The target is a cysteine methyltransferase from Actinomycetota, or possibly one domain of it. Its site combines a helical face, bearing hydrophobic and charged side chains, with several neighbouring loops. The binder is an antibody Fv, with VH and VL each numbered sequentially. All structures and binding changes here come from computation, not from laboratory measurement.

Target sequence: MTVRAQRVLARIRAIPPGFVRTYGDVSPGAPRFAGSVLSVTDDPTVPWFRVVRADGSLPKADRQRALLEAEGVPFRGARVDMRVRLPD

Starting design: VH: DVQLVESGGGLVQPGGSRKLSCAASGFTFSGHNMHWVRQAPEMGLEWVAYILVDPDIIYYGDTVKGRFTISRDNPKNTLFLQMTSLRSEDTAMYYCARLVRGKNKRGVEEDYWGQGTSVTVSS VL: NIMLTQSPSSLAVSAGERVTMSCKSTQSLSFRDSEMNFLAWYQQKPGQSPKLLIYWASTRYSGVPDRFTGSGSGTDFTLTINSVQPEDLAVYYCHQWYNGYTFGGGTKLEIK

At the outset, VH CDR-H2 lies against target Phe49, Ala66, Leu67 and Ala70, with polar links to Arg63 and Thr45. VL meets target Pro16, Phe19, Leu86 and Asp88. The starting design is the current lead until a variant displaces it.

## Variant 1: three aromatic rings

VH Y59F with VL F31Y and F38Y gives much weaker predicted binding. In the current lead, VH Tyr59 hydrogen-bonds to the backbone of target Thr45, VL Phe31 rests on target Leu86, and VL Phe38 covers target Pro16 and Phe19. The mutations remove a hydroxyl from a polar contact and add hydroxyls at nonpolar ones. Either could be costly, but the variant has no reliable modelled pose to examine.

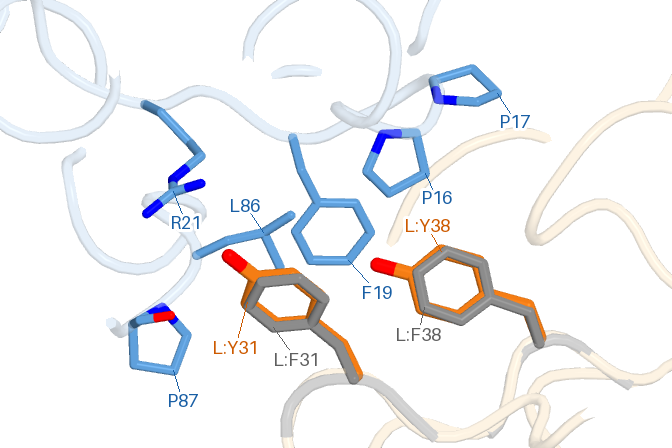
VL F31Y and F38Y overlaid on the earlier pose near target Pro16, Phe19 and Leu86, with old side chains gray, new ones orange and target residues blue. Each close-up shows one of several predicted models, with close polar atoms joined by dashes; only those that persist from model to model count as bonds in the text.

## Variant 2: CDR-H2 and CDR-H3

Predicted affinity decreases sharply with VH L52I, Y59T and V108K. VH Leu52 normally nestles against target Phe49 and Leu67, while VH Val108 has no consistent contact. Isoleucine branches closer to the backbone than leucine, and threonine is probably too short to replace VH Tyr59. The complex is too uncertain to separate these effects.

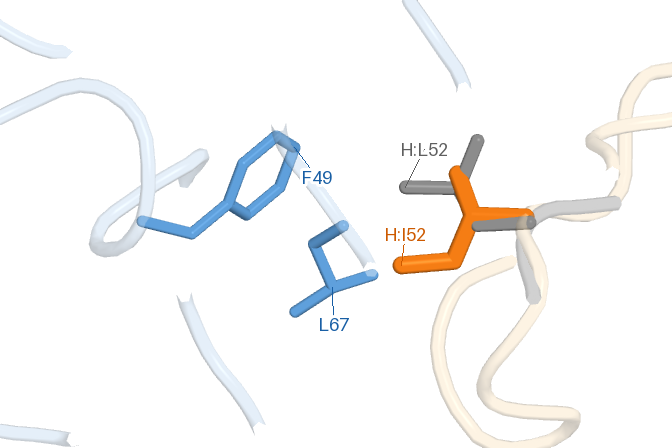
VH L52I overlaid on the earlier pose beside target Phe49 and Leu67.

## Variant 3: CDR-H1, CDR-H3 and CDR-L1

The combination of VH G31K, VH K103Y and VL S34L outperforms the starting design in silico. VH Lys103 only grazes target Phe19 and Val84, whereas tyrosine settles against both. VL Leu34 also reaches Phe19, where serine had no lasting contact. VH Lys31, like the glycine before it, just brushes target Ala70.

Better burial of the hydrophobic Phe19 patch is a reasonable explanation, although no mutation is tested alone. This variant becomes the current lead.

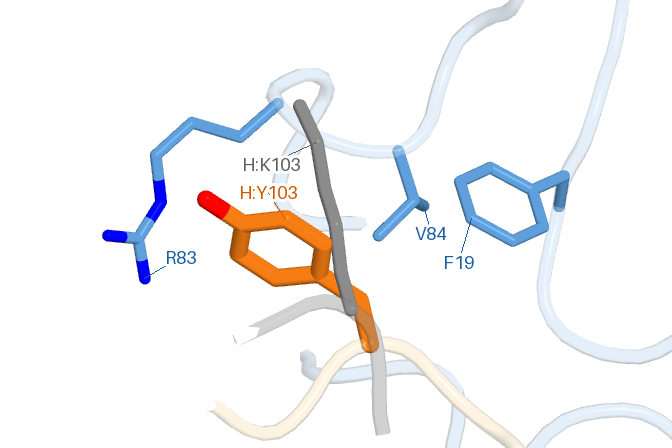
VH K103Y with target Phe19, Arg83 and Val84.

## Variant 4: VL position 31

VL F31E is predicted to be very harmful. VL Phe31 lies against target Leu86 and Pro87. Glutamate keeps the Leu86 contact and forms a salt bridge with target Arg21, but it loses Pro87 and the binder moves on the target. The new ion pair apparently cannot repay the cost of placing a charge against a nonpolar surface.

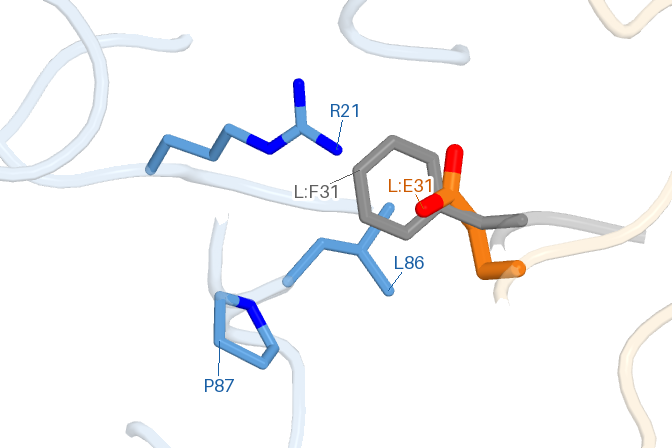
VL F31E with target Arg21, Leu86 and Pro87.

## Variant 5: CDR-H2, CDR-H3 and CDR-L1

With VH Y59L, VH G102S and VL F38M, predicted binding is greatly reduced. Leucine cannot supply the side-chain hydrogen bond to target Thr45, and methionine replaces the flat ring over target Pro16 and Phe19 with a flexible chain. Serine adds bulk where VH Gly102 skims target Glu71 and Gly72. No dependable pose emerges, so these remain possible causes.

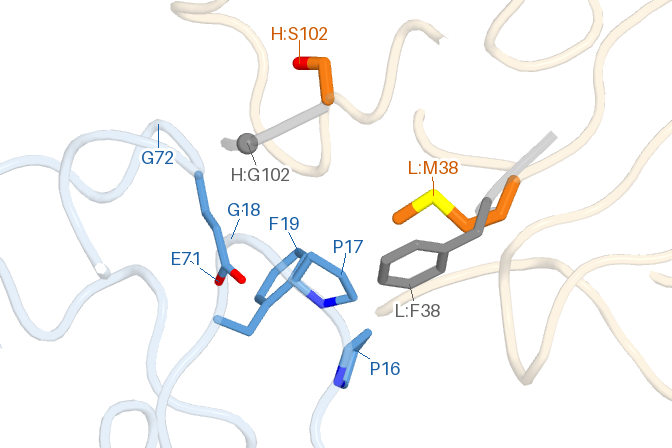
VL F38M and VH G102S near target Pro16, Phe19, Glu71 and Gly72.

## Variant 6: VH position 59

On its own, VH Y59F underperforms the current lead in silico. The ring still leans on target Thr45, but the hydrogen bond to its backbone disappears. Since only the hydroxyl is removed, that bond probably contributes something that ring contact cannot replace.

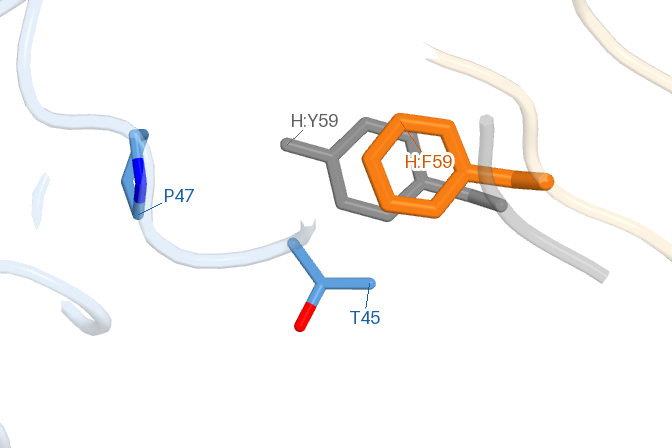
VH Y59F with target Thr45 and Pro47.

## Variant 7: CDR-H2 and CDR-L1

Predicted binding is far weaker after VH D56N, VH Y59V and VL L34Q. VH Asn56 stays at the fringe of target Pro44, as aspartate did. VH Val59 loses the hydrogen bond and hardly reaches target Thr45, while the polar VL Gln34 gives up leucine's contact with target Phe19. Losses on both chains plausibly add together.

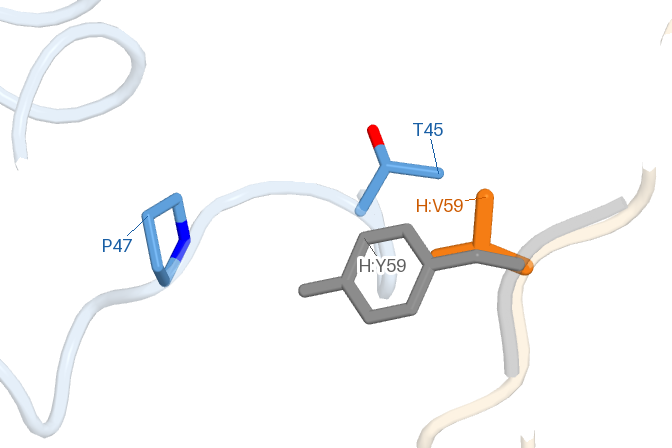
VH Y59V with target Thr45 and Pro47.

## Variant 8: three changes in size

VH V53Y, VH V100S and VL F38V together cause a large decrease in predicted affinity. VH Val53 fits against target Ala66, Leu67 and Ala70, where tyrosine may be too bulky. VH Val100 has only glancing contact around target Glu71, and shrinking VL Phe38 could uncover target Pro16 and Phe19. The variant's placement is too uncertain to confirm any of this.

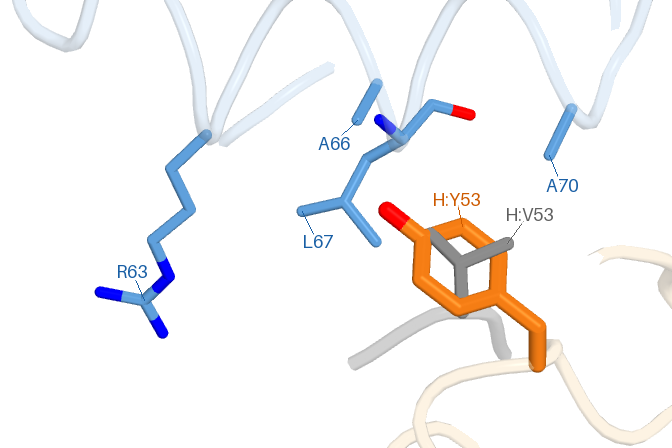
VH V53Y with target Arg63, Ala66, Leu67 and Ala70.

## Variant 9: CDR-H1, CDR-H2 and CDR-L3

VH N33I, VH V53F and VL Y98L are predicted to be strongly harmful as a set. VH Asn33 sits at the edge of target Ala70 and Glu71, and VL Tyr98 rests against target Pro16. Another ring at VH position 53 may crowd the helix, while leucine removes an aromatic partner for the proline. Again, no trustworthy pose tests these ideas.

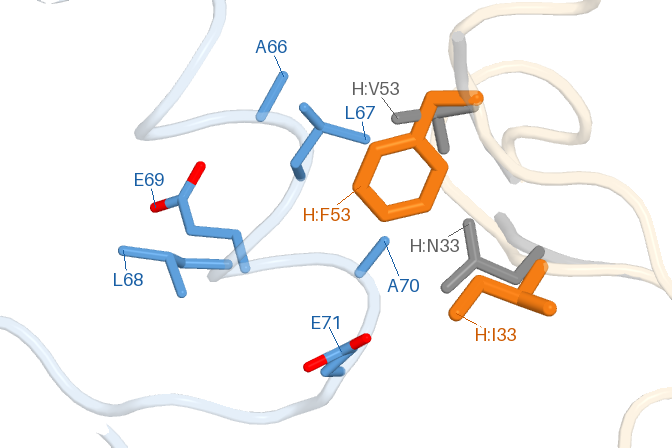
VH V53F and N33I overlaid on the earlier pose near target Ala66, Leu67, Ala70 and Glu71.

## Variant 10: VL position 31

Predicted affinity increases with VL F31V. Where phenylalanine met target Leu86 and Pro87, valine meets Leu86 and Phe19. Next door, VL Arg32 gains hydrogen bonds to the backbone of target Arg83 and Arg85, although VL Leu34 and Trp56 lose their contact with Phe19.

The smaller side chain may let CDR-L1 seat differently while staying nonpolar, which glutamate does not. The mutation is kept, and this variant is now the current lead.

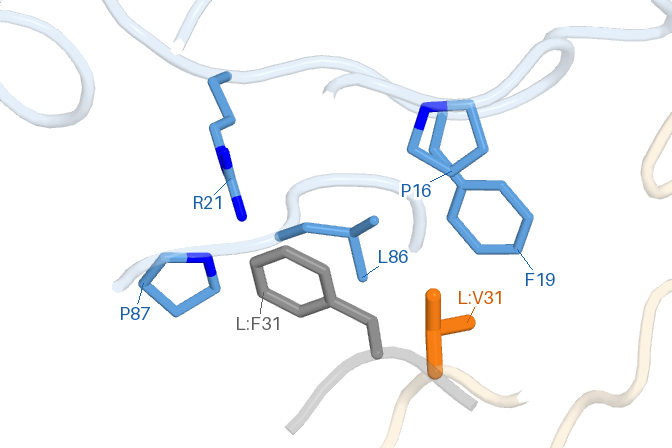
VL F31V with target Phe19, Leu86 and Pro87.

## Variant 11: CDR-H2, CDR-H3 and CDR-L3

Predicted binding is essentially unchanged by VH V53I, VH D111S and VL Y98F. VH Ile53 keeps valine's helix contacts, VL Phe98 still meets target Pro16, and VH position 111 remains without a regular partner. VH Tyr103 gains contacts with target Gly18 and Pro74 and a backbone hydrogen bond to Glu71, while VH Ile57 loses target Trp48. Extra contacts need not bring a net gain, and the current lead stays.

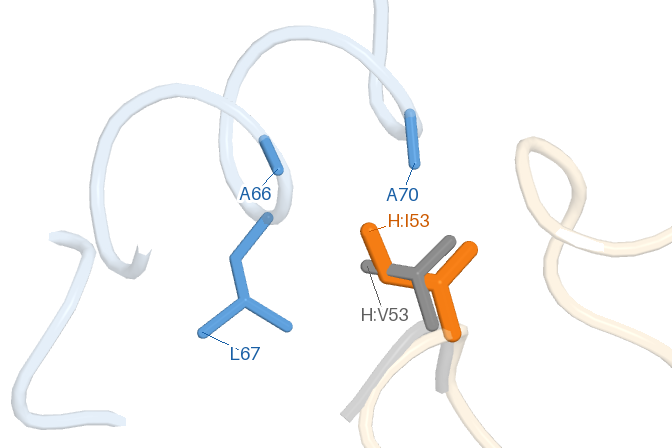
VH V53I with target Ala66, Leu67 and Ala70.

## Variant 12: VL position 36

VL M36F is predicted to be harmless, though no more than that. Both side chains lie against target Phe19, and VH Tyr103 picks up target Pro74. Either hydrophobic residue seems adequate here, and methionine is retained.

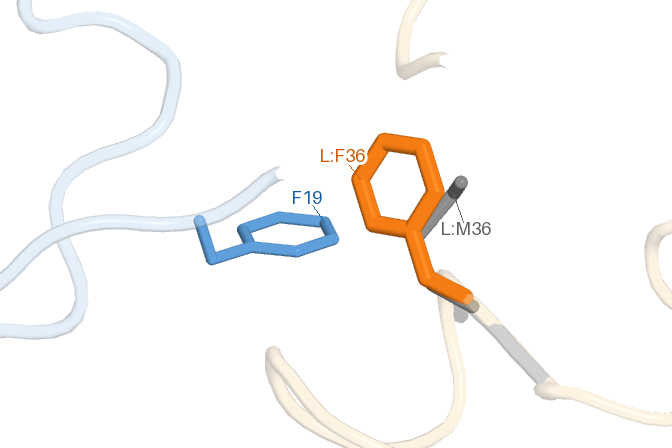
VL M36F with target Phe19.

## Variant 13: a charge, a glycine and a ring

VH D54N, VH G102S and VL Y101I underperform by a wide margin in silico. Neutral asparagine cannot reproduce the salt bridge from VH Asp54 to target Arg63. Serine may disturb the backbone hydrogen bond that VH Gly102 makes with target Glu71 in the current lead. VL Tyr101 only brushes target Pro17. With no credible pose, the responsibility cannot be divided.

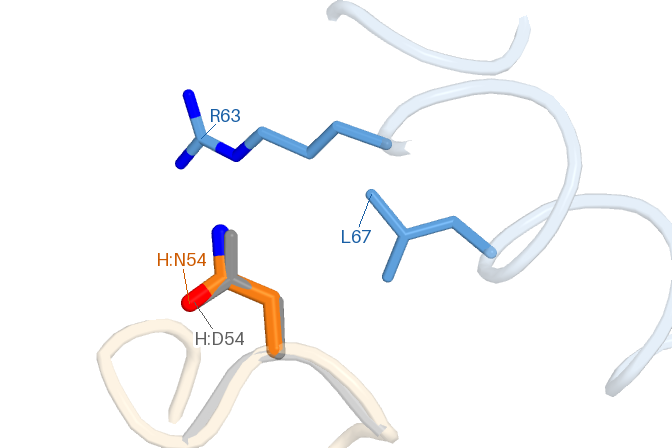
VH D54N overlaid on the earlier pose beside target Arg63 and Leu67.

## Variant 14: CDR-L1 and CDR-L3

Predicted binding is severely reduced by VL R32Y, F38V and Y98E. Tyrosine lacks the hydrogen-bonding versatility of VL Arg32, which engages the backbone of target Arg83 and Arg85. The other mutations strip the aromatic rings from target Pro16 and put a charge in place of one. Any could matter, and the modelled complex is too doubtful to say which.

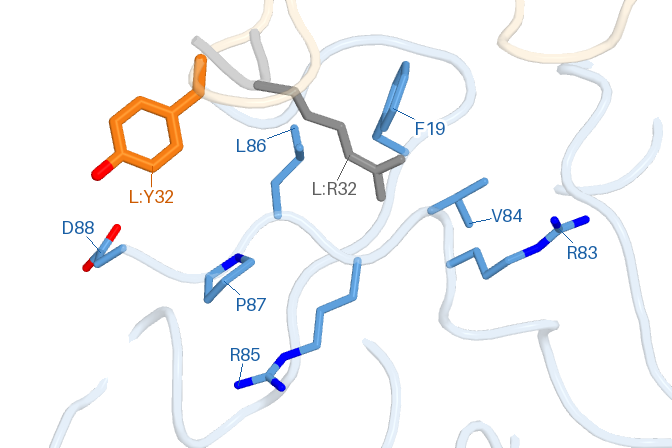
VL R32Y overlaid on the earlier pose near target Arg83, Arg85 and Asp88.

## Variant 15: CDR-H2 and CDR-H3

VH D54E, G102N and Y103W give weaker predicted binding. VH Glu54 preserves the salt bridge to target Arg63, and VH Trp103 still covers target Phe19 and Val84. However, VH Asn102 loses the backbone hydrogen bond to target Glu71 and merely grazes Gly72, while VH Ile57 loses target Trp48. Glycine may permit a loop shape that larger residues disfavor, but it is never changed alone.

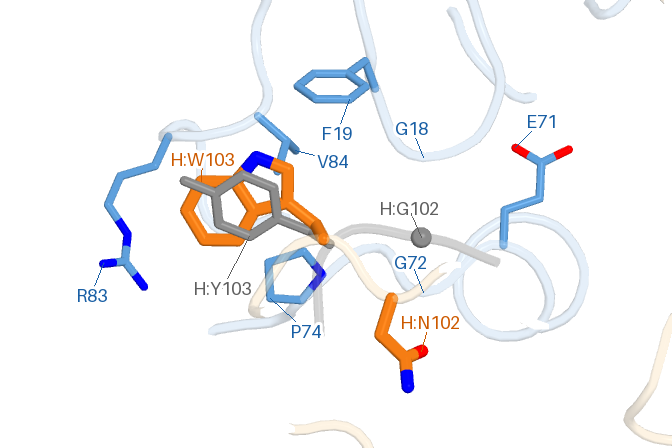
VH Y103W and G102N near target Phe19, Glu71, Gly72 and Val84.

## Variant 16: VL position 59

Predicted affinity decreases steeply with VL T59D. Neither residue at this CDR-L2 position holds a contact with the target. Even so, VL Val31 loses target Phe19, and VL Arg32 loses its hydrogen bonds to target Arg83 and Arg85. The effect appears indirect, and the contacts do not reveal how it reaches CDR-L1.

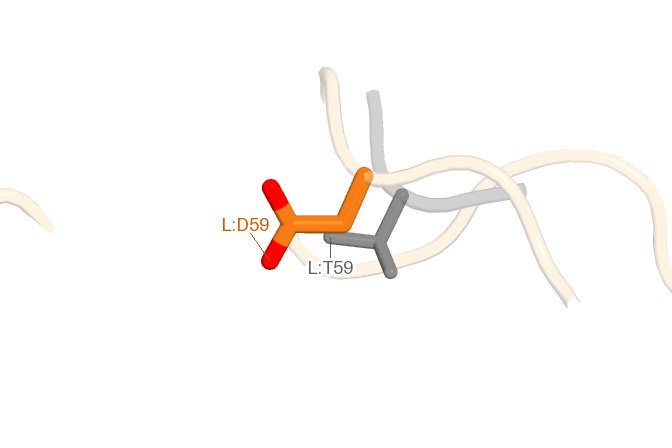
VL T59D, with no target residue near enough to be drawn.

## What the predictions favor

Variant 10 is the best design overall, carrying VH G31K and K103Y with VL S34L and F31V. Its interface is modelled with confidence, and its predicted binding is much stronger than that of the starting design.

Final design: VH: DVQLVESGGGLVQPGGSRKLSCAASGFTFSKHNMHWVRQAPEMGLEWVAYILVDPDIIYYGDTVKGRFTISRDNPKNTLFLQMTSLRSEDTAMYYCARLVRGYNKRGVEEDYWGQGTSVTVSS VL: NIMLTQSPSSLAVSAGERVTMSCKSTQSLSVRDLEMNFLAWYQQKPGQSPKLLIYWASTRYSGVPDRFTGSGSGTDFTLTINSVQPEDLAVYYCHQWYNGYTFGGGTKLEIK

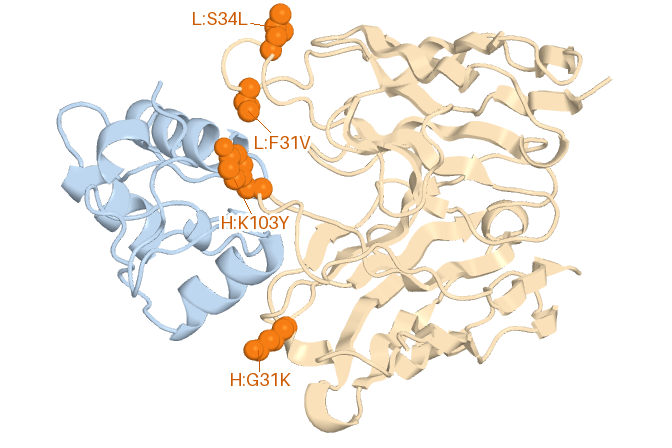
The whole final complex, with the target pale blue, the binder pale orange and side chains that differ from the start shown as orange spheres.

On the helical face, the predictions favor aliphatic VH Leu52, Val53 and Ile57 over the patch around target Phe49 and Leu67, with an acidic VH residue 54 opposite Arg63. VH Tyr59 should keep its hydroxyl for the Thr45 backbone, and VH Gly102 is the safest choice beside Glu71.

Around target Pro16 and Phe19, they favor hydrophobic cover from VH Tyr103 and VL Phe38, Tyr98 and either methionine or phenylalanine at VL position 36. VL position 31 does best small and nonpolar, beside an Arg32 that reaches the backbone of target Arg83 and Arg85.

The clearest things to avoid are acidic residues at VL positions 31 and 59 and loss of the VH Tyr59 hydroxyl. Rings at VH position 53 and replacements for VH Gly102 or VL Phe38 also look unfavorable, though that evidence comes only from combined mutations.